A nanobody against a YcfA family protein, step by step

The starting design was a 121-residue nanobody that sat against loops and helices of a YcfA family protein from the Parcubacteria group, mainly using CDR2 and the neighbouring framework. None of these binders was made or tested, and all structures and outcomes are predictions.

Target sequence: MPKKQNVTNRQFQQFLIYVGCSFKRSKGDHFVYVRPDLLRPVIVPKDNPIPQFIVRNNLKLLGMSWEEFFNIIDRM

Starting nanobody, numbered sequentially along the chain: EVQLVESGGGVVQPGGSLRLSCAASGFTVPEYPMYWYRQAAGIERELIASINKLGLIDYVKSVKGRFTISRDNSENTMYLQMNSLRAEDTGLYYCATLTFDSSRPRFVLHWGQGTLVTVSS

Backbone model:
Amino acid sequence: MPKKQNVTNRQFQQFLIYVGCSFKRSKGDHFVYVRPDLLRPVIVPKDNPIPQFIVRNNLKLLGMSWEEFFNIIDRM
Amino acid sequence: EVQLVESGGGVVQPGGSLRLSCAASGFTVPEYPMYWYRQAAGIERELIASINKLGLIDYVKSVKGRFTISRDNSENTMYLQMNSLRAEDTGLYYCATLTFDSSRPRFVLHWGQGTLVTVSS
């Protein structure tokens, strides 16, 4: 069953640190995170909550399902 | 127990092709993300191609359109098909995978020994 919870900006940034990403810089409307195994940065909008399609696209980049993501979030 | 062994490197002329192999043991190939890196003399090792466990494939601009990453799950092996090779593609090519060590916790990259590709006229 898919979870329909909103993902806050702070929650997603904490998750990125947990899975090994590092903060690179803050830009006007977003944060930039990097990890050495990713050819593209992870872009986190400053919006709160984060739009669901942005979370989905970032999870695809990270190679992570929604289920894996929420299991991690619930235990952080 | 994660082990990666590269093979298939060699000497080719510009415009030629090579297919690199990365034989994996200690895990099944679709279970973890896998990567190709290369290192030319005097330059830092660079990530050039990736495939994650969801099947998302990505390439650095300098190889996109010329190199193709693939997996053969029955052989537990990843490949890099390199076409239209150029002198700047010369270097050691490494495969890698990323695992999570829950005891620390942290992600850990595991590397192969590398296979040498020389593109010379």

CDR2 formed salt bridges from K53 to target E68 and from D58 to target R40, while its N52, L54 and L56 lay along target K60, L61 and G63. Binder Y35 hydrogen-bonded to target D37, framework Y37 and L47 met the same loop, and F107 in CDR3 touched target V19. Each step modified the running best, initially this design, and was compared with it.

The first step, F107W, enlarged the ring resting on target V19. By the model, binding was about as likely as before, so F107 stayed. The tryptophan only grazed V19, suggesting that its extra surface went unused.

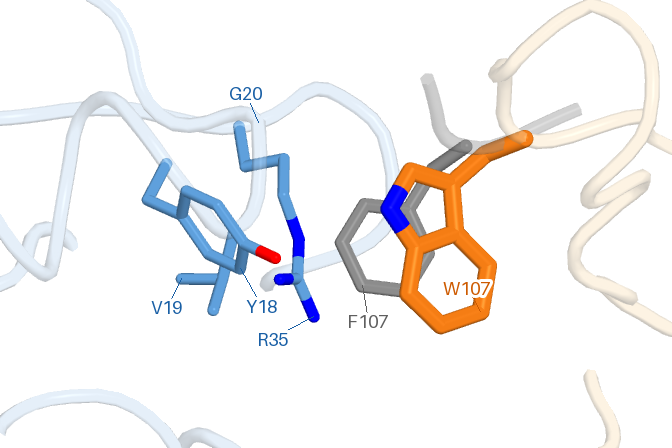
F107W near target Y18, V19, G20 and R35, with the old side chain gray, the new one orange and target residues blue. In every panel, a dashed line is a polar contact in that particular model; the text follows the consensus of the predictions, so the two can differ.

L56D replaced the leucine lying against target K60 and L61. This variant was far less likely to bind, and the model could not place it reliably. A short, charged side chain is probably a poor cover for leucine and the hydrocarbon stem of lysine.

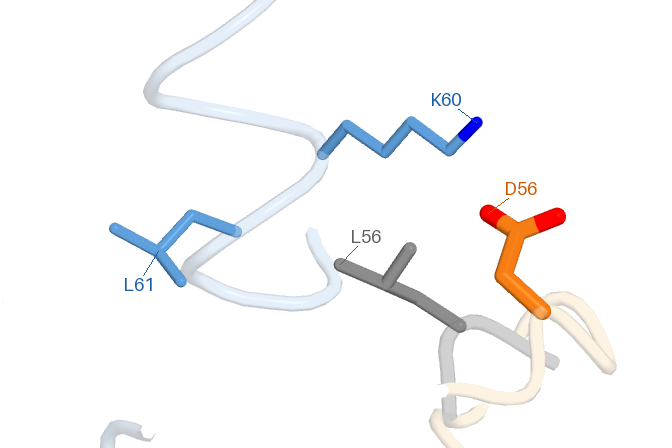
L56D beside target K60 and L61.

N52T+D58E altered both the asparagine hydrogen-bonded to the backbone of target K60 and L61 and the aspartate paired with target R40. The predicted chance of binding fell sharply, and no dependable arrangement emerged. Both interactions may need a precise reach, but either change could have been responsible.

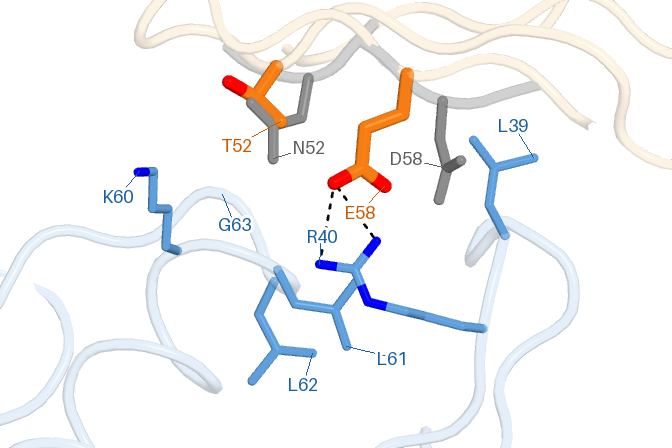
N52T+D58E with target L39, R40 and K60 through G63.

K53L exchanged the lysine that touched target G63 and paired with target E68. The model judged binding much less likely and left the binder's position uncertain. Leucine cannot form the salt bridge, which plausibly explains the loss.

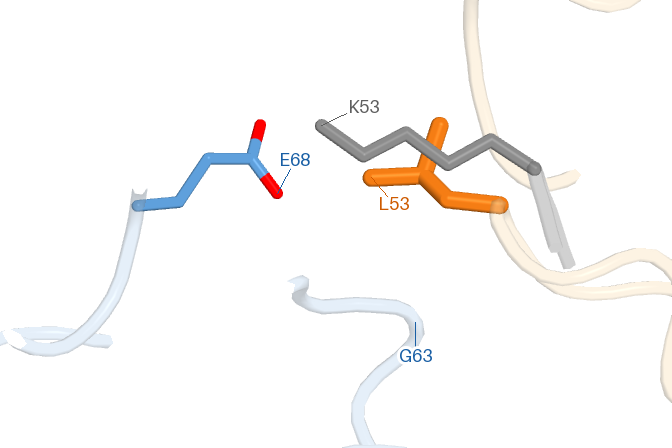
K53L, overlaid on the earlier complex, near target G63 and E68.

L54F put a ring in place of the leucine against target G63. The design was more likely to bind, by the model, and became the running best. F54 extended across target G63, M64 and S65, and binder D58 settled against target R40. Glycine leaves the backbone accessible, which may suit a flat ring.

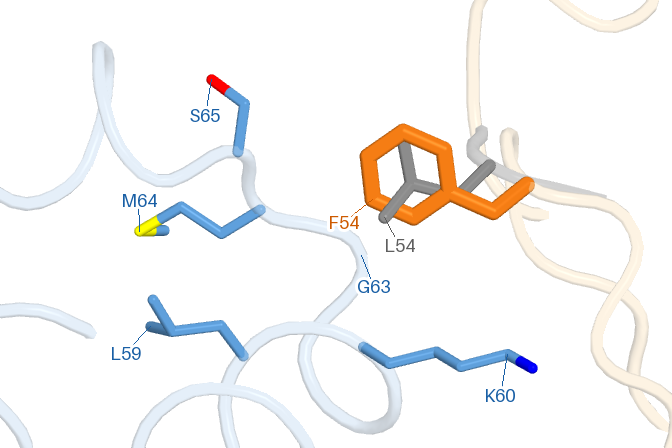
L54F with target L59, K60, G63, M64 and S65.

D58N swapped the acid that lay against target L39 and paired with target R40 for an amide. Binding became far less likely in the model, with no trustworthy placement. Since the two side chains are nearly the same shape, the missing charge is the probable cause.

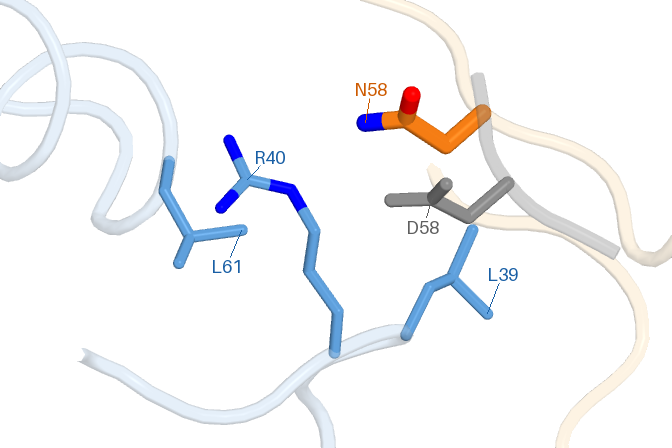
D58N near target L39, R40 and L61.

Y59D changed a CDR2 tyrosine that only brushed target L39. The model rated it less likely to bind, and Y59 was retained. The aspartate was just as marginal to the interface, so the contacts do not explain the result.

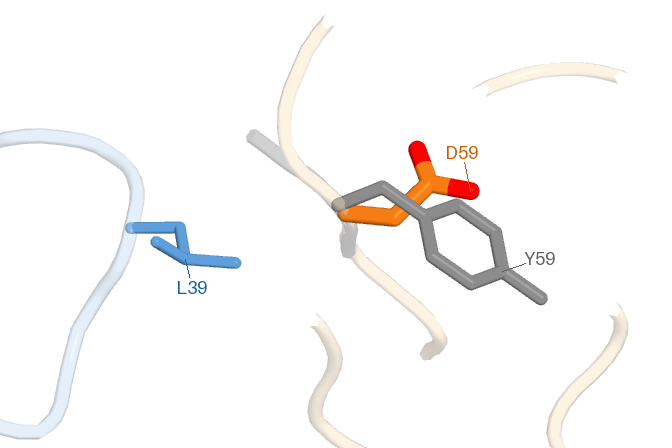
Y59D beside target L39.

S102I replaced a CDR3 serine that had no consistent contact with the target. The predicted likelihood of binding rose, and the change joined L54F in the running best. I102 leaned on target I72, and its backbone hydrogen-bonded to target Y18. The hydrophobic contact may have helped hold the loop where that bond could form.

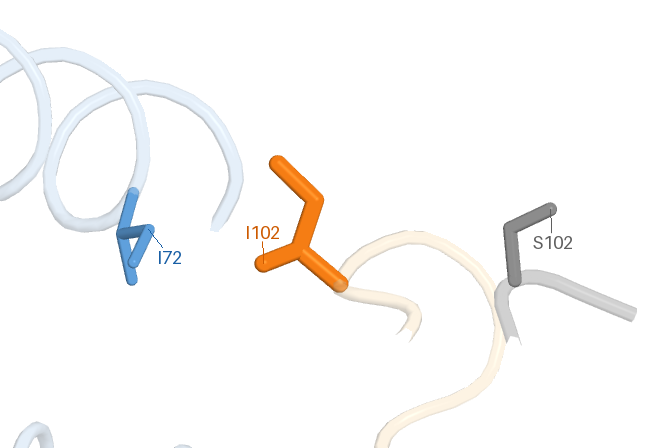
S102I near target I72, with the old binder overlaid on the new complex.

D58Q put a longer, neutral side chain at the position touching target L39 and R40. By the model, this was less likely to bind, and D58 stayed. Q58 hydrogen-bonded to the backbone of L39 and binder F100 reached target I72, but the salt bridge vanished, as did the bond from binder N52 to target L61. The new contacts perhaps made up for part of the lost charge.

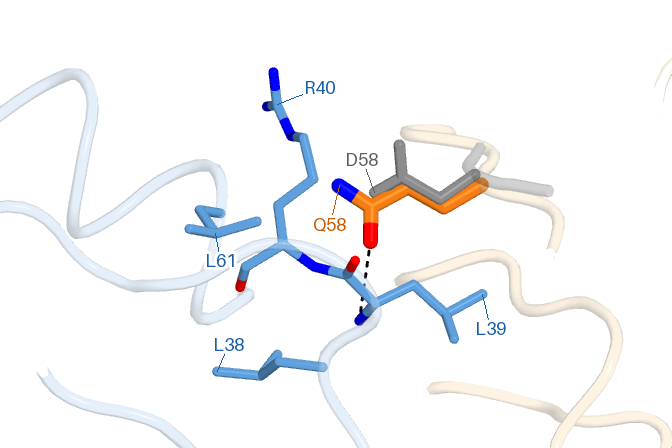
D58Q with target L38, L39, R40 and L61.

F107I removed a ring that by now touched target V19, G20 and R35. The modelled chance of binding hardly moved, leaving the running best as it was. Isoleucine reached the same residues, so an aromatic side chain seemed unnecessary here.

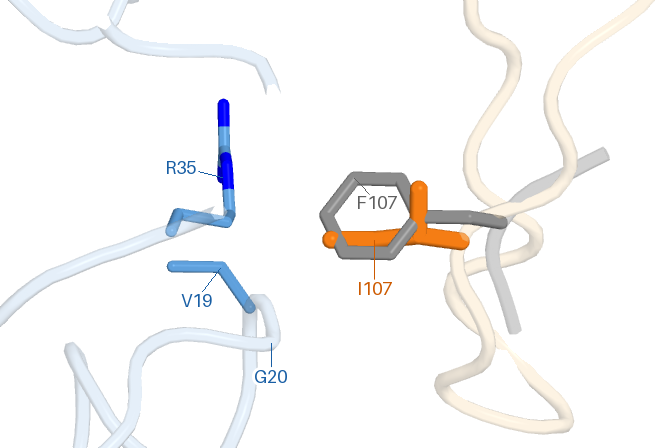
F107I beside target V19, G20 and R35.

L98F enlarged the CDR3 leucine next to target D37. The model found binding less likely, and the change was dropped. Phenylalanine still touched D37 but gained no partner, possibly just adding nonpolar bulk beside a charge that prefers water or polar groups.

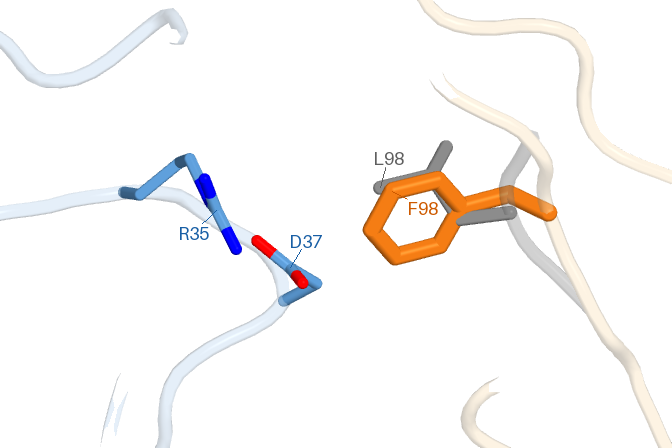
L98F near target R35 and D37.

L56W replaced the leucine resting on target L61. Predicted binding was far less likely, so the leucine remained. Tryptophan touched target R40 and K60 as well as L61, but broader contact was no benefit. It may have crowded R40, the salt-bridge partner of binder D58.

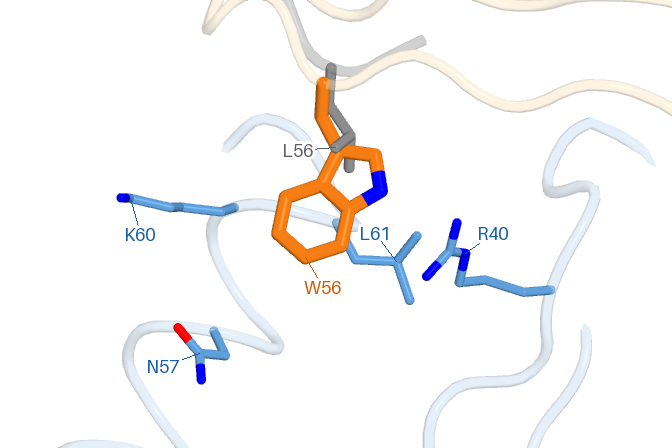
L56W with target R40, N57, K60 and L61.

L56Q+I57M changed that same leucine on target L61 along with its neighbour, which skimmed target R40. The pair was much less likely to bind, by the model, and had no well-defined position. Losing hydrophobic cover on L61 would fit the L56D result, although I57M could also have contributed.

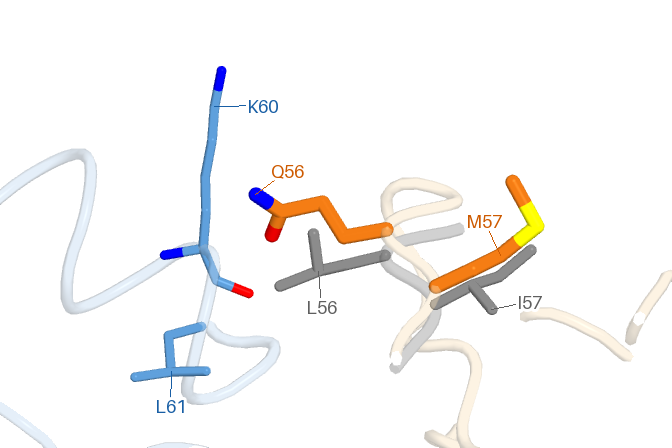
L56Q+I57M near target K60 and L61.

K53E+F100Y reversed the charge facing target E68 and added a hydroxyl to the CDR3 ring on target V19. The model put the chance of binding far lower and gave no reliable complex. Repulsion between binder E53 and target E68 is a reasonable guess, but neither change was tried alone.

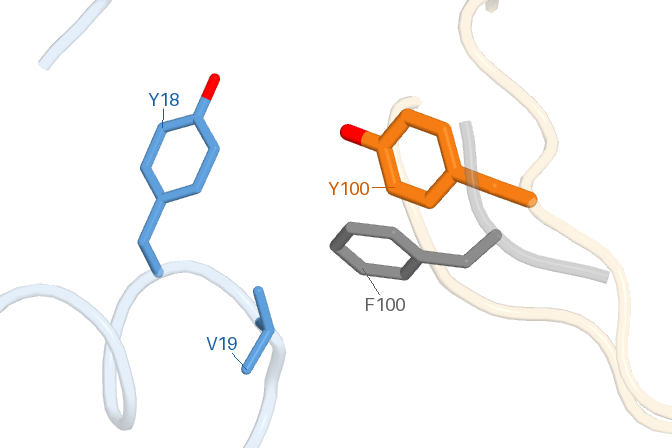
F100Y, overlaid on the earlier complex, beside target Y18 and V19.

K53Y substituted an aromatic residue for the lysine at target G63 and E68. This too was far less likely to bind in the model, which could not settle on a placement. Like leucine, tyrosine lacks the positive charge that E68 appeared to require.

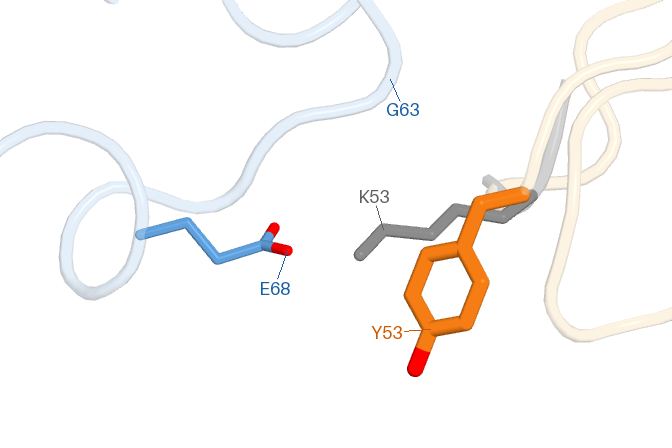
K53Y near target G63 and E68.

D58W brought a large ring to the aspartate's place against target L39 and R40. The computed likelihood of binding dropped steeply, and the binder's position became unclear. Lost charge and added bulk may both have mattered.

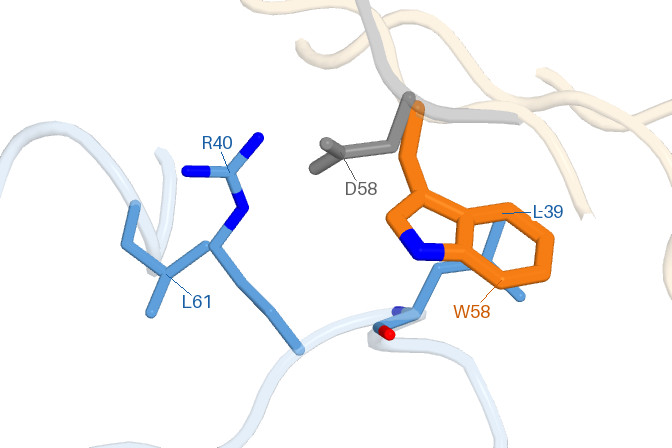
D58W, overlaid on the earlier complex, with target L39, R40 and L61.

L98R+F107L changed the leucine beside target D37 and the ring on target V19, G20 and R35. Together they made binding more likely, by the model, and both were carried forward. R98 formed a salt bridge with D37, despite lying near the positive R35. L107 touched R35 and D37, and binder I102 gained contact with target R75. The salt bridge is an attractive explanation, though neither change was isolated.

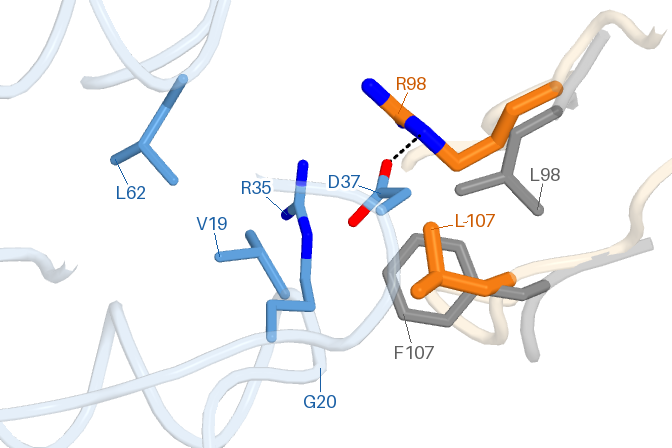
L98R+F107L with target V19, G20, R35, D37 and L62.

S103R lengthened a CDR3 serine at the edge of target R75. The model considered it about equally likely to bind, and the serine was kept. R103 lay against R75 and made a backbone hydrogen bond to target Y18, while binder I102 lost its own, so gains and losses may have cancelled.

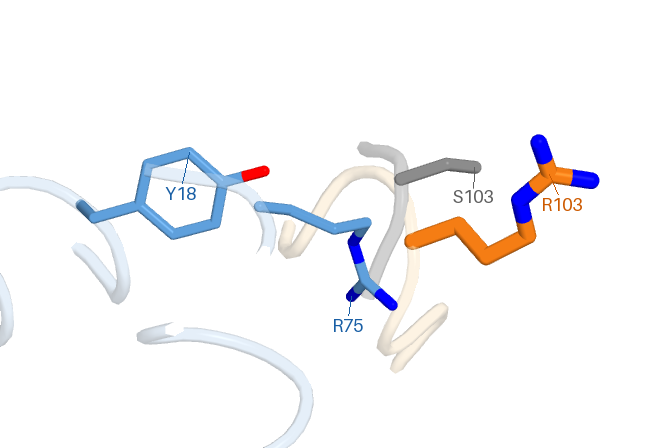
S103R beside target Y18 and R75.

L109F replaced a CDR3 leucine with no lasting hold on the target. Binding was predicted to be more likely, making this the running best. F109 reached target D37, perhaps helping to enclose an aspartate already held by binder Y35 and R98.

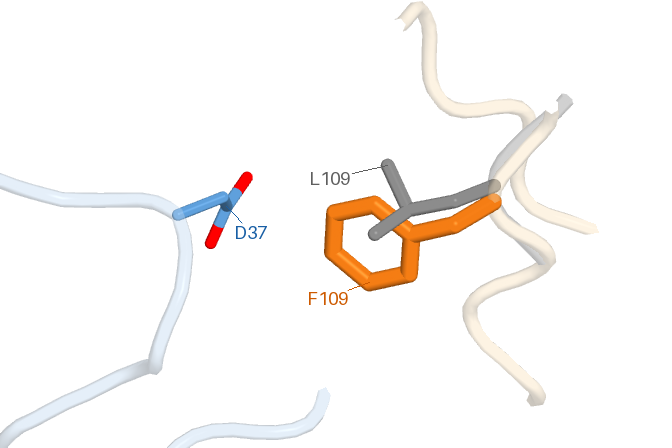
L109F next to target D37.

The best design overall carried L54F+L98R+S102I+F107L+L109F. By the model, it was far more likely to bind than the start, and its interface was predicted with confidence.

Final sequence: EVQLVESGGGVVQPGGSLRLSCAASGFTVPEYPMYWYRQAAGIERELIASINKFGLIDYVKSVKGRFTISRDNSENTMYLQMNSLRAEDTGLYYCATRTFDISRPRLVFHWGQGTLVTVSS

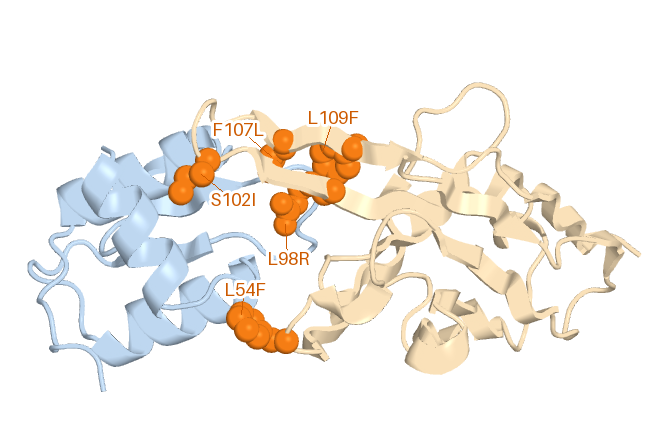
The final complex, with the target pale blue, the binder pale orange and side chains that differ from the start as orange spheres.

For this target, the predictions favor matched charges in CDR2: lysine at binder position 53 for target E68, and aspartate at 58 for target R40. Between them, they favor a modest hydrophobic residue, leucine, at 56 against target L61 and an aromatic ring at 54 over target G63 to S65, with binder N52 bonding to the nearby backbone.

Around target D37, the preferred binder combination was a hydrogen bond from Y35, a positive charge from R98 and contact from L47 and F109, with L107 alongside. Binder position 107 tolerated several hydrophobic shapes, while isoleucine at 102 extended the interface to target I72 and R75. The changes to avoid, by the model, are removing the charge at binder 53 or 58, making 56 polar or very bulky, and placing aspartate at 59 or phenylalanine at 98.